Redesigning a minibinder against a DUF952 domain protein

The surface this binder covers, on a DUF952 domain-containing protein from the Terrabacteria group, combines aromatic side chains on strands, polar and hydrophobic residues on short helices, and neighbouring loops. The 64-residue minibinder lays its second helix across it. All structures and binding changes described here come from computation, and none has been measured.

Target: MSMILHIAYRAQWERGQAEGAYQAESLATQGFIHTSRPDQLLGVANAIFKGQTDLVLLYVDPGKVSAEIKYEVPSGSHEAFPHIYGLLSTSAVIKVVDFLPDDNGLFALPADLASPE

Starting binder: MMSEEEKEKIRKILKELYKKVRKLIKEAEEIKEKEGVDDEEIDKLILELKMIAWKIEVMLHRLQ

Predicted starting complex, target first:
């Protein structure tokens, strides 16, 4: 399973659905859309999006993404993160779920991504 | 819990910081292109600045 995940503001995803292509603000300001492997998701969610309630989680099939996907390692990290260098066609998004924090503002891995342990 | 006055002060600081970080990213990328610099550590540093910009973007969204 090579699926990648994008944490999106609900309004931005809805706008992308109406237009047939999704973009995050980061595409304009940084040159790419941030995505994560399933094992990277919670670290990003809890470090960056803690407490936010207007989010959805986009499940992206990288084989359906027409833009270039680069795996890049930021300084001080040992992990590569997938970055989409272009618009994300909504046809590449295979599942969308509400992505809501708990009462402490922290996120849990959706059940379909959780380890079978 | 922050007051609206406190939120506005933080918004102003974050907007100023965001502008500076984005300017540094743009300038670093332009220097790399013009000078033909191909240095893995400089590339990683630029990516780290982009990660900082991303965190600021999310913080500003939260403070709307």
């Amino acid at each position: 399973m090579s699926m990648i995940l994008h944490i999106a503001y609900r309004a931005q995803w809805e706008r992308g659905q109406a237009e047939g292509a999704y973009q995050a603000e980061s595409l304009a300001t940084q040159g790419f859309i941030h995505t994560s492997r399933p094992d990277q998701l919670l670290g990003v969610a809890n470090a960056i999006f803690k407490g936010q309630t207007d989010l959805v989680l986009l499940y992206v099939d990288p084989g359906k993404v027409s833009a270039e996907i680069k795996y890049e390692v930021p300084s001080g990290s040992h992990e590569a993160f997938p970055h989409i260098y272009g618009l994300l066609s909504t046809s590449a998004v295979i599942k969308v779920v509400d992505f809501l924090p708990d009462d402490n503002g922290l996120f849990a891995l959706p059940a379909d991504l959780a380890s079978p342990e | 819990m922050m007051s609206e006055e406190e939120k506005e002060k933080i918004r102003k600081i974050l907007k100023e910081l965001y502008k500076k970080v984005r300017k540094l990213i743009k300038e670093a990328e332009e220097i790399k292109e013009k000078e033909g610099v191909d240095d893995e550590e400089i590339d990683k540093l630029i990516l780290e600045l982009k990660m900082i910009a991303w965190k600021i973007e999310v913080m500003l969204h939260r403070l709307q």

Each variant is built on, and compared with, the best design so far, which I call the template.

1. The first variant combines K44R, K50Y and E57Q. Binder K44 grazes target V73 and S75; K50 lies against target Q30 and F32, hydrogen-bonding to the Q30 backbone; and E57 bonds to target T29 and Q30 while sitting near the like-charged E25. The variant is predicted to perform worse than the template. It has no reliable pose, so disruption of the bonds around Q30 is only a guess.

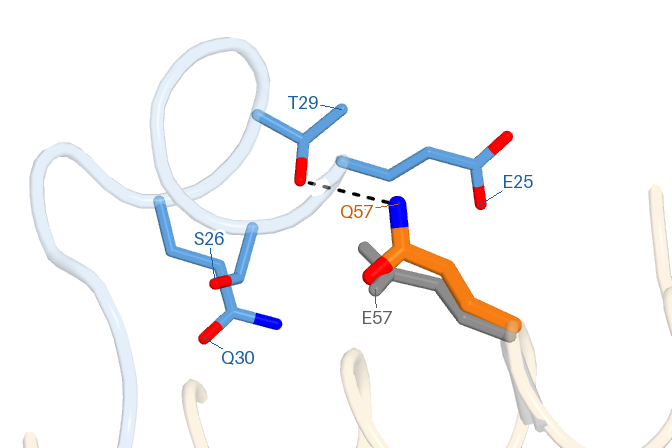
E57Q with target E25, S26, T29 and Q30, the old side chain in gray, the new in orange and the target's residues in blue. In every panel, a dashed line is a polar contact in that particular model; a bond that most other predictions lack is treated as absent in the text.

2. K44W and E57T revisit two of those positions, joined by L47V at a leucine that rests on target F32, E72, V73 and P74. This variant is the weaker predicted binder, and its placement is uncertain. Valine may reach that patch less well, but the three mutations cannot be separated.

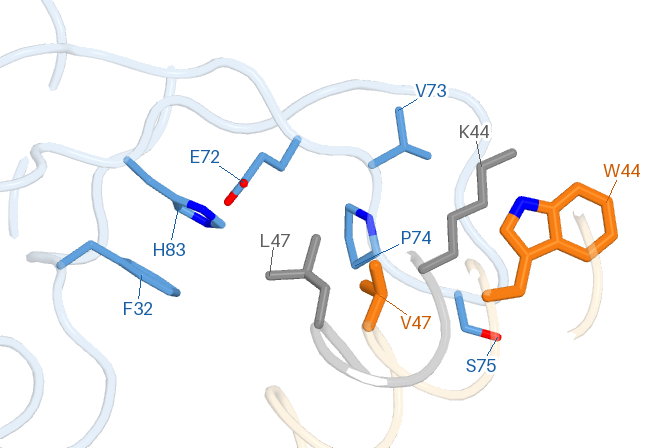
L47V and K44W with target F32, E72, V73, P74, S75 and H83.

3. R22L changes a first-helix residue lying on target T29. V58H replaces a valine that touches target I48 and F49 and makes a backbone hydrogen bond with Q52. The pair is predicted to bind better and becomes the template. L22 still meets T29, while H58 keeps the valine's contacts and adds packing and a hydrogen bond to target Y9, as suits a polar ring. Binder Y18 gains a bond to target E25, and binder E57 loses its two. The new bonds plausibly help, though neither mutation is tested alone.

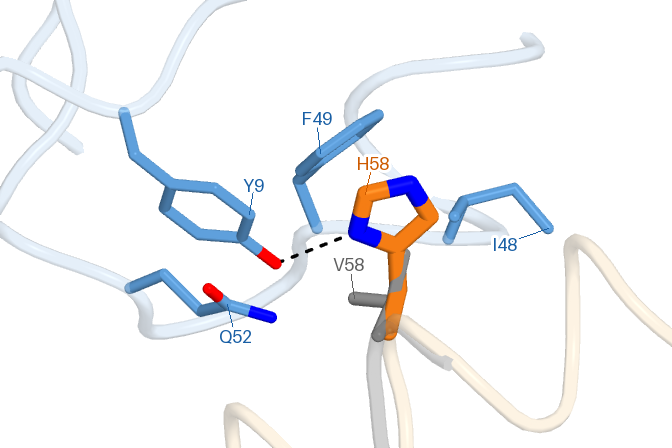
V58H with target Y9, I48, F49 and Q52.

4. K55L replaces a lysine that leans on target I48. It may render the binder less potent, according to the prediction. Leucine still touches I48; binder E57 regains its bonds, and H58 loses its backbone bond with target Q52. These offsetting changes do not clearly explain the result.

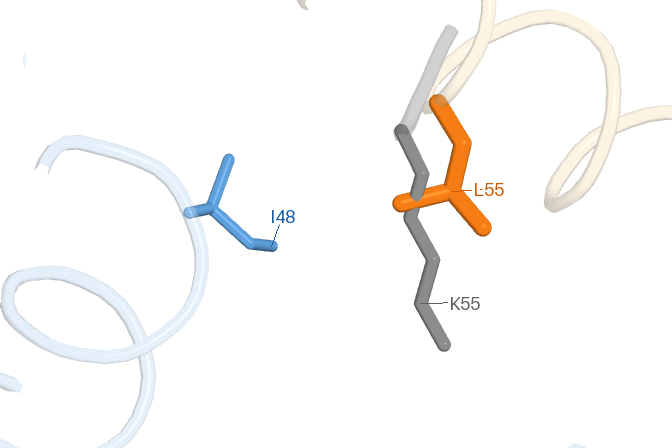
K55L with target I48.

5. Next come Y18L, E48D and W54Y. Binder Y18 bonds to target E25, E48 rests on target S75, and W54 spans target H34, V44, I48 and F49. The computed call is no difference, so the template stays. L18 loses steady contact and Y54 keeps only H34 and I48, but D48 hydrogen-bonds to both the side chain and backbone of S75, and binder E57 recovers its bonds. Gains and losses may cancel.

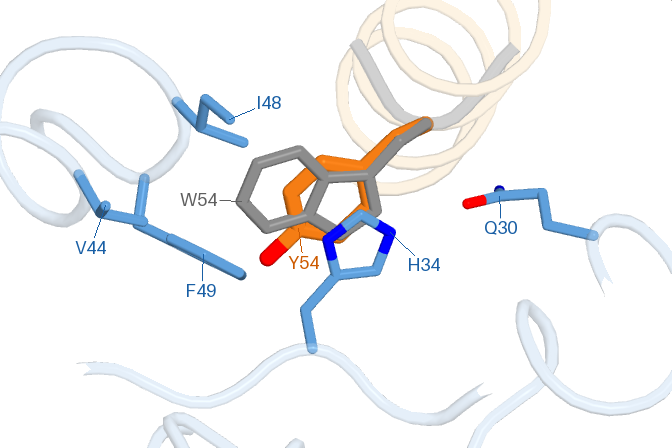
W54Y with target Q30, H34, V44, I48 and F49.

6. W54G removes that broad tryptophan contact, and R62Q alters an arginine lying against target Q52. The variant performs far worse in the prediction, with no dependable pose. Glycine offers no side chain and tends to loosen helices, making it a suspect, though R62Q may contribute.

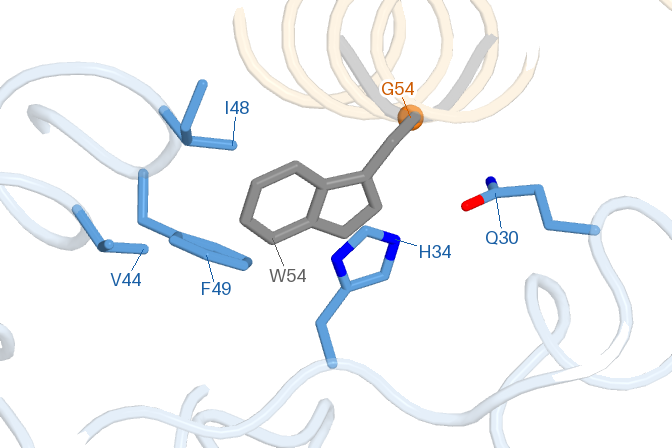
W54G, laid onto the template's pose, with target Q30, H34, V44, I48 and F49.

7. E48R and R62E reverse two charges, beside target S75 and Q52 respectively. This is expected to be a much weaker binder, and it cannot be placed with confidence. Arginine may be too long for the S75 loop, but either reversal could be responsible.

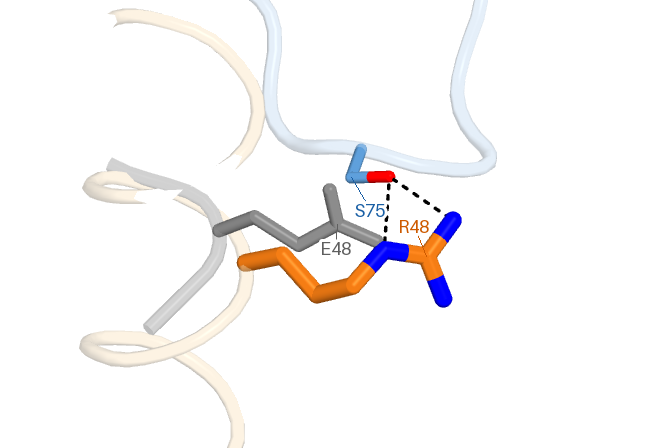
E48R with target S75.

8. L22F puts an aromatic ring where leucine meets target T29. It is predicted to bind far worse, and no trustworthy pose emerges. Since both arginine and leucine are accommodated here, I suspect the rigid ring fits poorly.

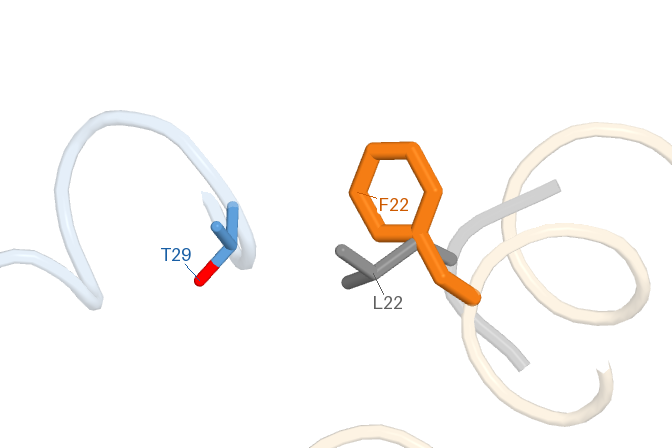
L22F with target T29.

9. Y18I replaces the tyrosine that bonds to target E25. The prediction suggests a far less potent binder, without a settled pose. The missing bond is unlikely to be the whole reason, because variant 5 also lacks it. Isoleucine's branching next to the backbone may disturb the first helix.

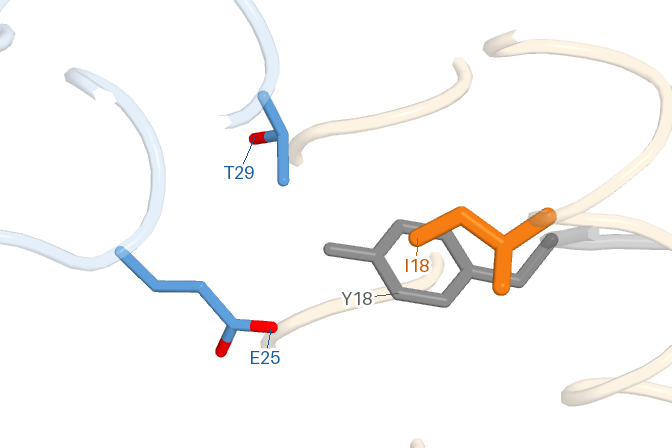
Y18I with target E25 and T29.

10. L47I changes the leucine now on target F32 and P74, and W54T changes the tryptophan spanning target H34, V44, I48 and F49. The computed call is far worse, with the docking unresolved. Both new residues branch near the backbone, which may suit the contact helix badly.

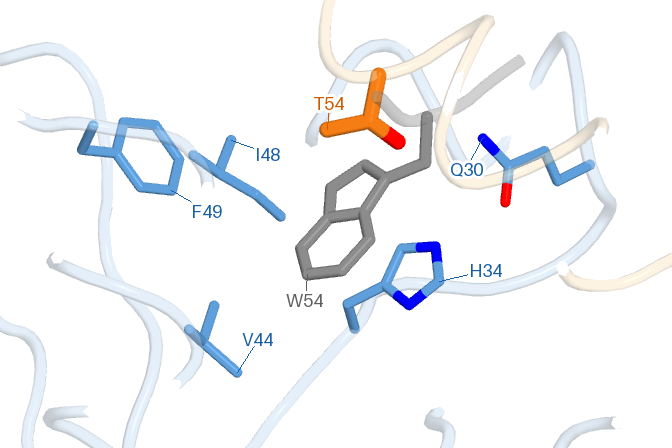
W54T with target Q30, H34, V44, I48 and F49.

11. E48Q, K50R and H58Q alter, in turn, the contact with target S75, the bond to the target Q30 backbone, and the ring against target Y9, I48 and F49. Predicted performance falls far below the template's. With no credible pose and three contact sites changed, I cannot assign the cause.

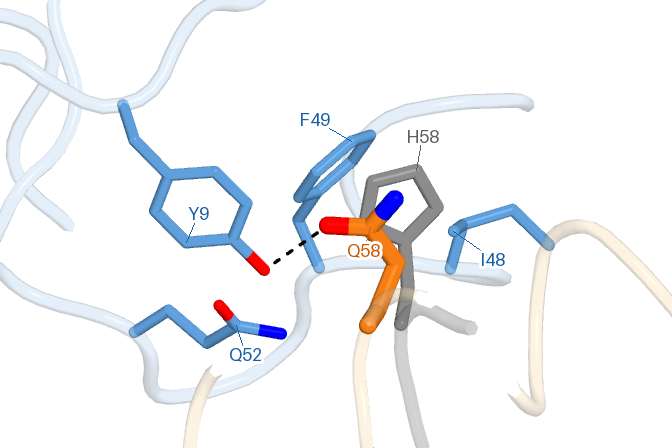
H58Q with target Y9, I48, F49 and Q52.

12. I25Y enlarges a binder residue that only brushes target T29, while W54R swaps the tryptophan on target H34 and its hydrophobic neighbours for a charge. The variant is a much weaker predicted binder, with no firm placement. Burying arginine there could be costly, as could crowding by the tyrosine.

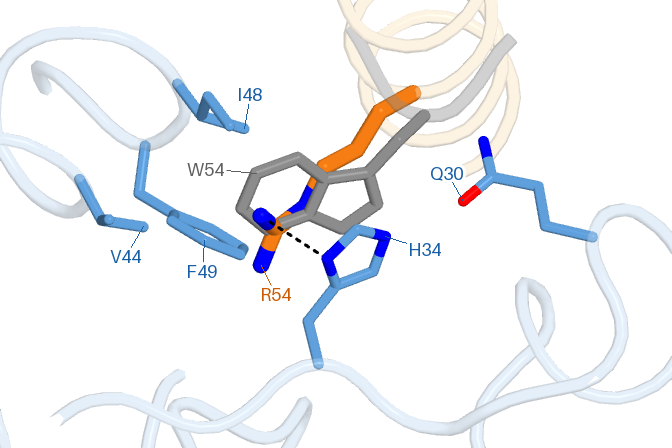
W54R with target Q30, H34, V44, I48 and F49.

13. I25P changes the same lightly touching residue, and K55D reverses the charge beside target I48. The pair binds far worse in the model and yields no convincing pose. Proline probably disrupts the first helix, and aspartate is a poor partner for isoleucine.

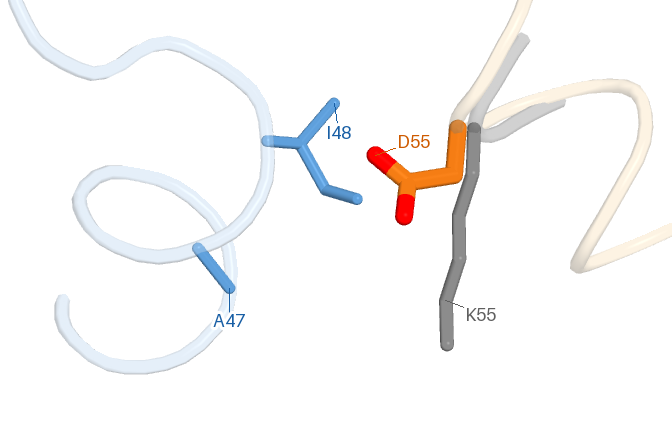
K55D with target A47 and I48.

14. E48D, now alone, shortens the acid resting on target S75 by one carbon. It may render the binder more potent, by the prediction, and is carried forward. As in variant 5, aspartate bonds to both the serine's side chain and its backbone. The shorter reach apparently puts the carboxylate where the loop can use it.

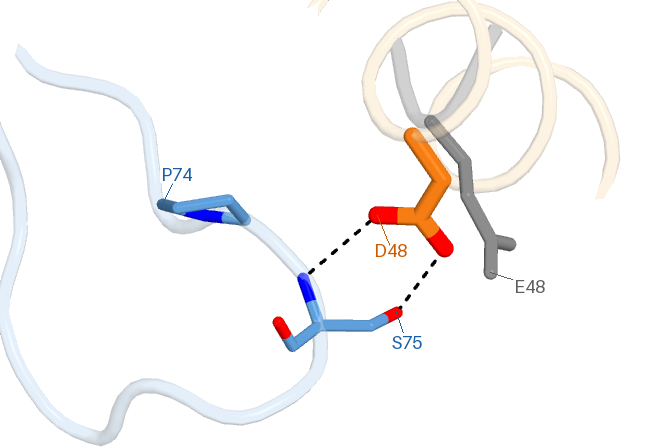
E48D with target P74 and S75.

15. L45M changes a second-helix residue with no persistent target contact. The computed call is no difference, and the template is retained. Methionine does not engage the target either, which fits a conservative swap outside the interface.

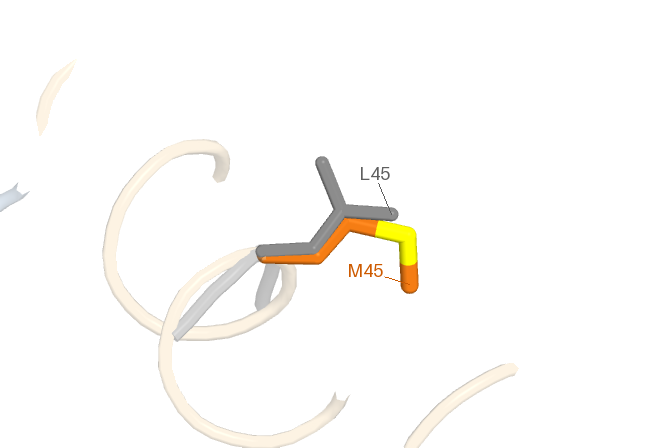
L45M, with no target residue near enough to draw.

16. L47W, K50R and R62N come together. Binder L47 sits on target F32 and E72, K50 on target Q30 and F32, and R62 now only skims target K50 and Q52. The variant is predicted to perform far worse and has no reliable pose. Two larger side chains may crowd F32, though neither is tested separately.

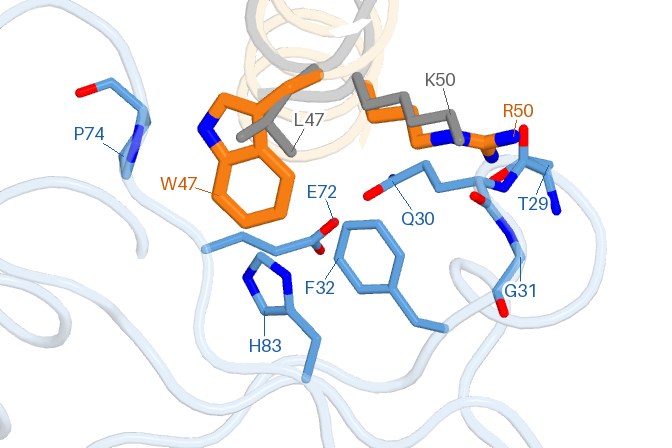
L47W and K50R, laid onto the template's pose, with target T29, Q30, G31, F32, E72, P74 and H83.

17. E57R reverses the binder charge that sits next to the acidic target E25. The variant is the weaker predicted binder. Arginine does form a salt bridge with E25, so the contacts do not explain the loss; an attractive-looking charge pair is no guarantee of a gain.

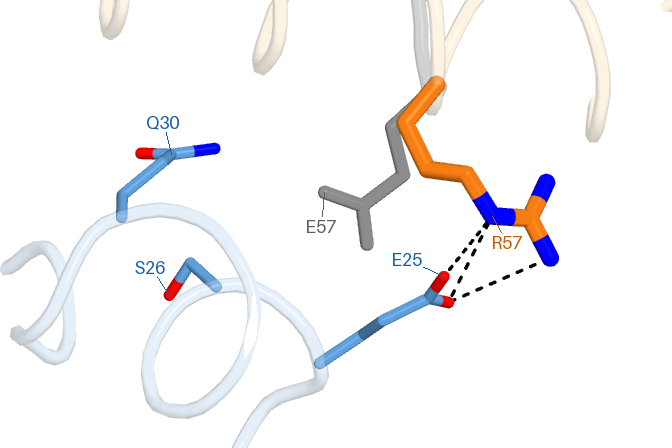
E57R with target E25, S26 and Q30.

18. L22V, L47I and D48Q change the residues on target T29, on F32 and E72, and on S75, respectively. Together they are predicted to bind far worse. V22 hardly reaches T29, and Q48 touches S75 without either hydrogen bond. I47 adds target P74, and binder K44 and A53 gain contacts, but binder M51 leaves target F32 and H34, and K55 leaves target I48. The lost serine bonds and central packing probably outweigh the gains.

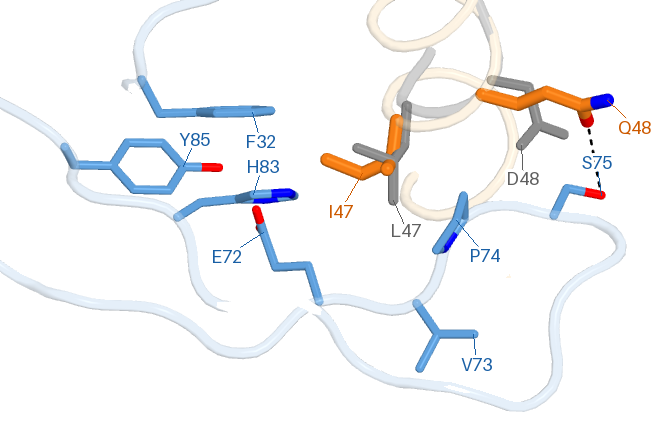
L47I and D48Q with target F32, E72, V73, P74, S75, H83 and Y85.

19. Y18H replaces the tyrosine bonded to target E25, L45M returns at its noncontacting position, and W54N shrinks the tryptophan on target H34, V44, I48 and F49. The prediction suggests a more potent binder, and all three are kept. N54 trades hydrophobic coverage for hydrogen bonds to target Q30 and H34, and binder E57 bonds again to target T29 and Q30. H18 only grazes target E25 and T29, M45 makes no steady contact, and the binder's K55 contact and H58 backbone bond are lost. The polar network is a plausible source of the gain, but W54N is not isolated, and L45M alone looks neutral.

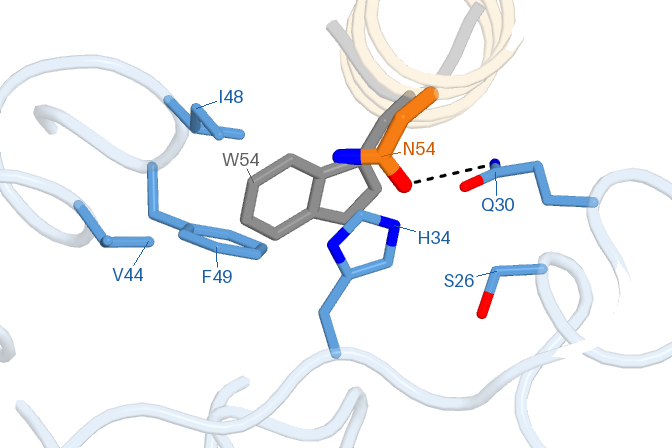
W54N with target S26, Q30, H34, V44, I48 and F49.

This last variant is the best overall. It carries Y18H, R22L, L45M, E48D, W54N and V58H, has a confidently modelled interface, and is predicted to bind far better than the starting design.

Final binder: MMSEEEKEKIRKILKELHKKVLKLIKEAEEIKEKEGVDDEEIDKMILDLKMIANKIEHMLHRLQ

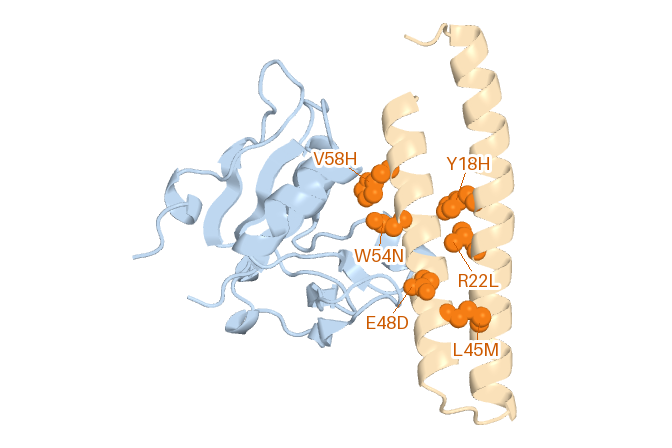
The final complex, with the target pale blue, the binder pale orange and side chains that differ from the start as orange spheres.

For this target, the predictions favor a helix with well-placed hydrogen bonds around a modest hydrophobic patch. Binder L47 and M51 supply that patch over target F32 and P74. Position 48 favors a short acid for target S75, the one gain traced to a single mutation. Around target Q30, the best design uses lysine at 50, a small amide at 54 that also bonds to target H34, and glutamate at 57 that also bonds to target T29. Further along, binder H58 bonds to target Y9, H61 to target D54, and R62 to the backbone of target I48. On the first helix, leucine at 22 covers target T29.

The predictions disfavor phenylalanine at binder position 22, isoleucine at 18, leucine at 55 and arginine at 57, each tested alone. Evidence from combined mutations is less certain, but argues against replacing L47 or K50, putting glutamine or arginine at 48, and using glycine, threonine or arginine at 54.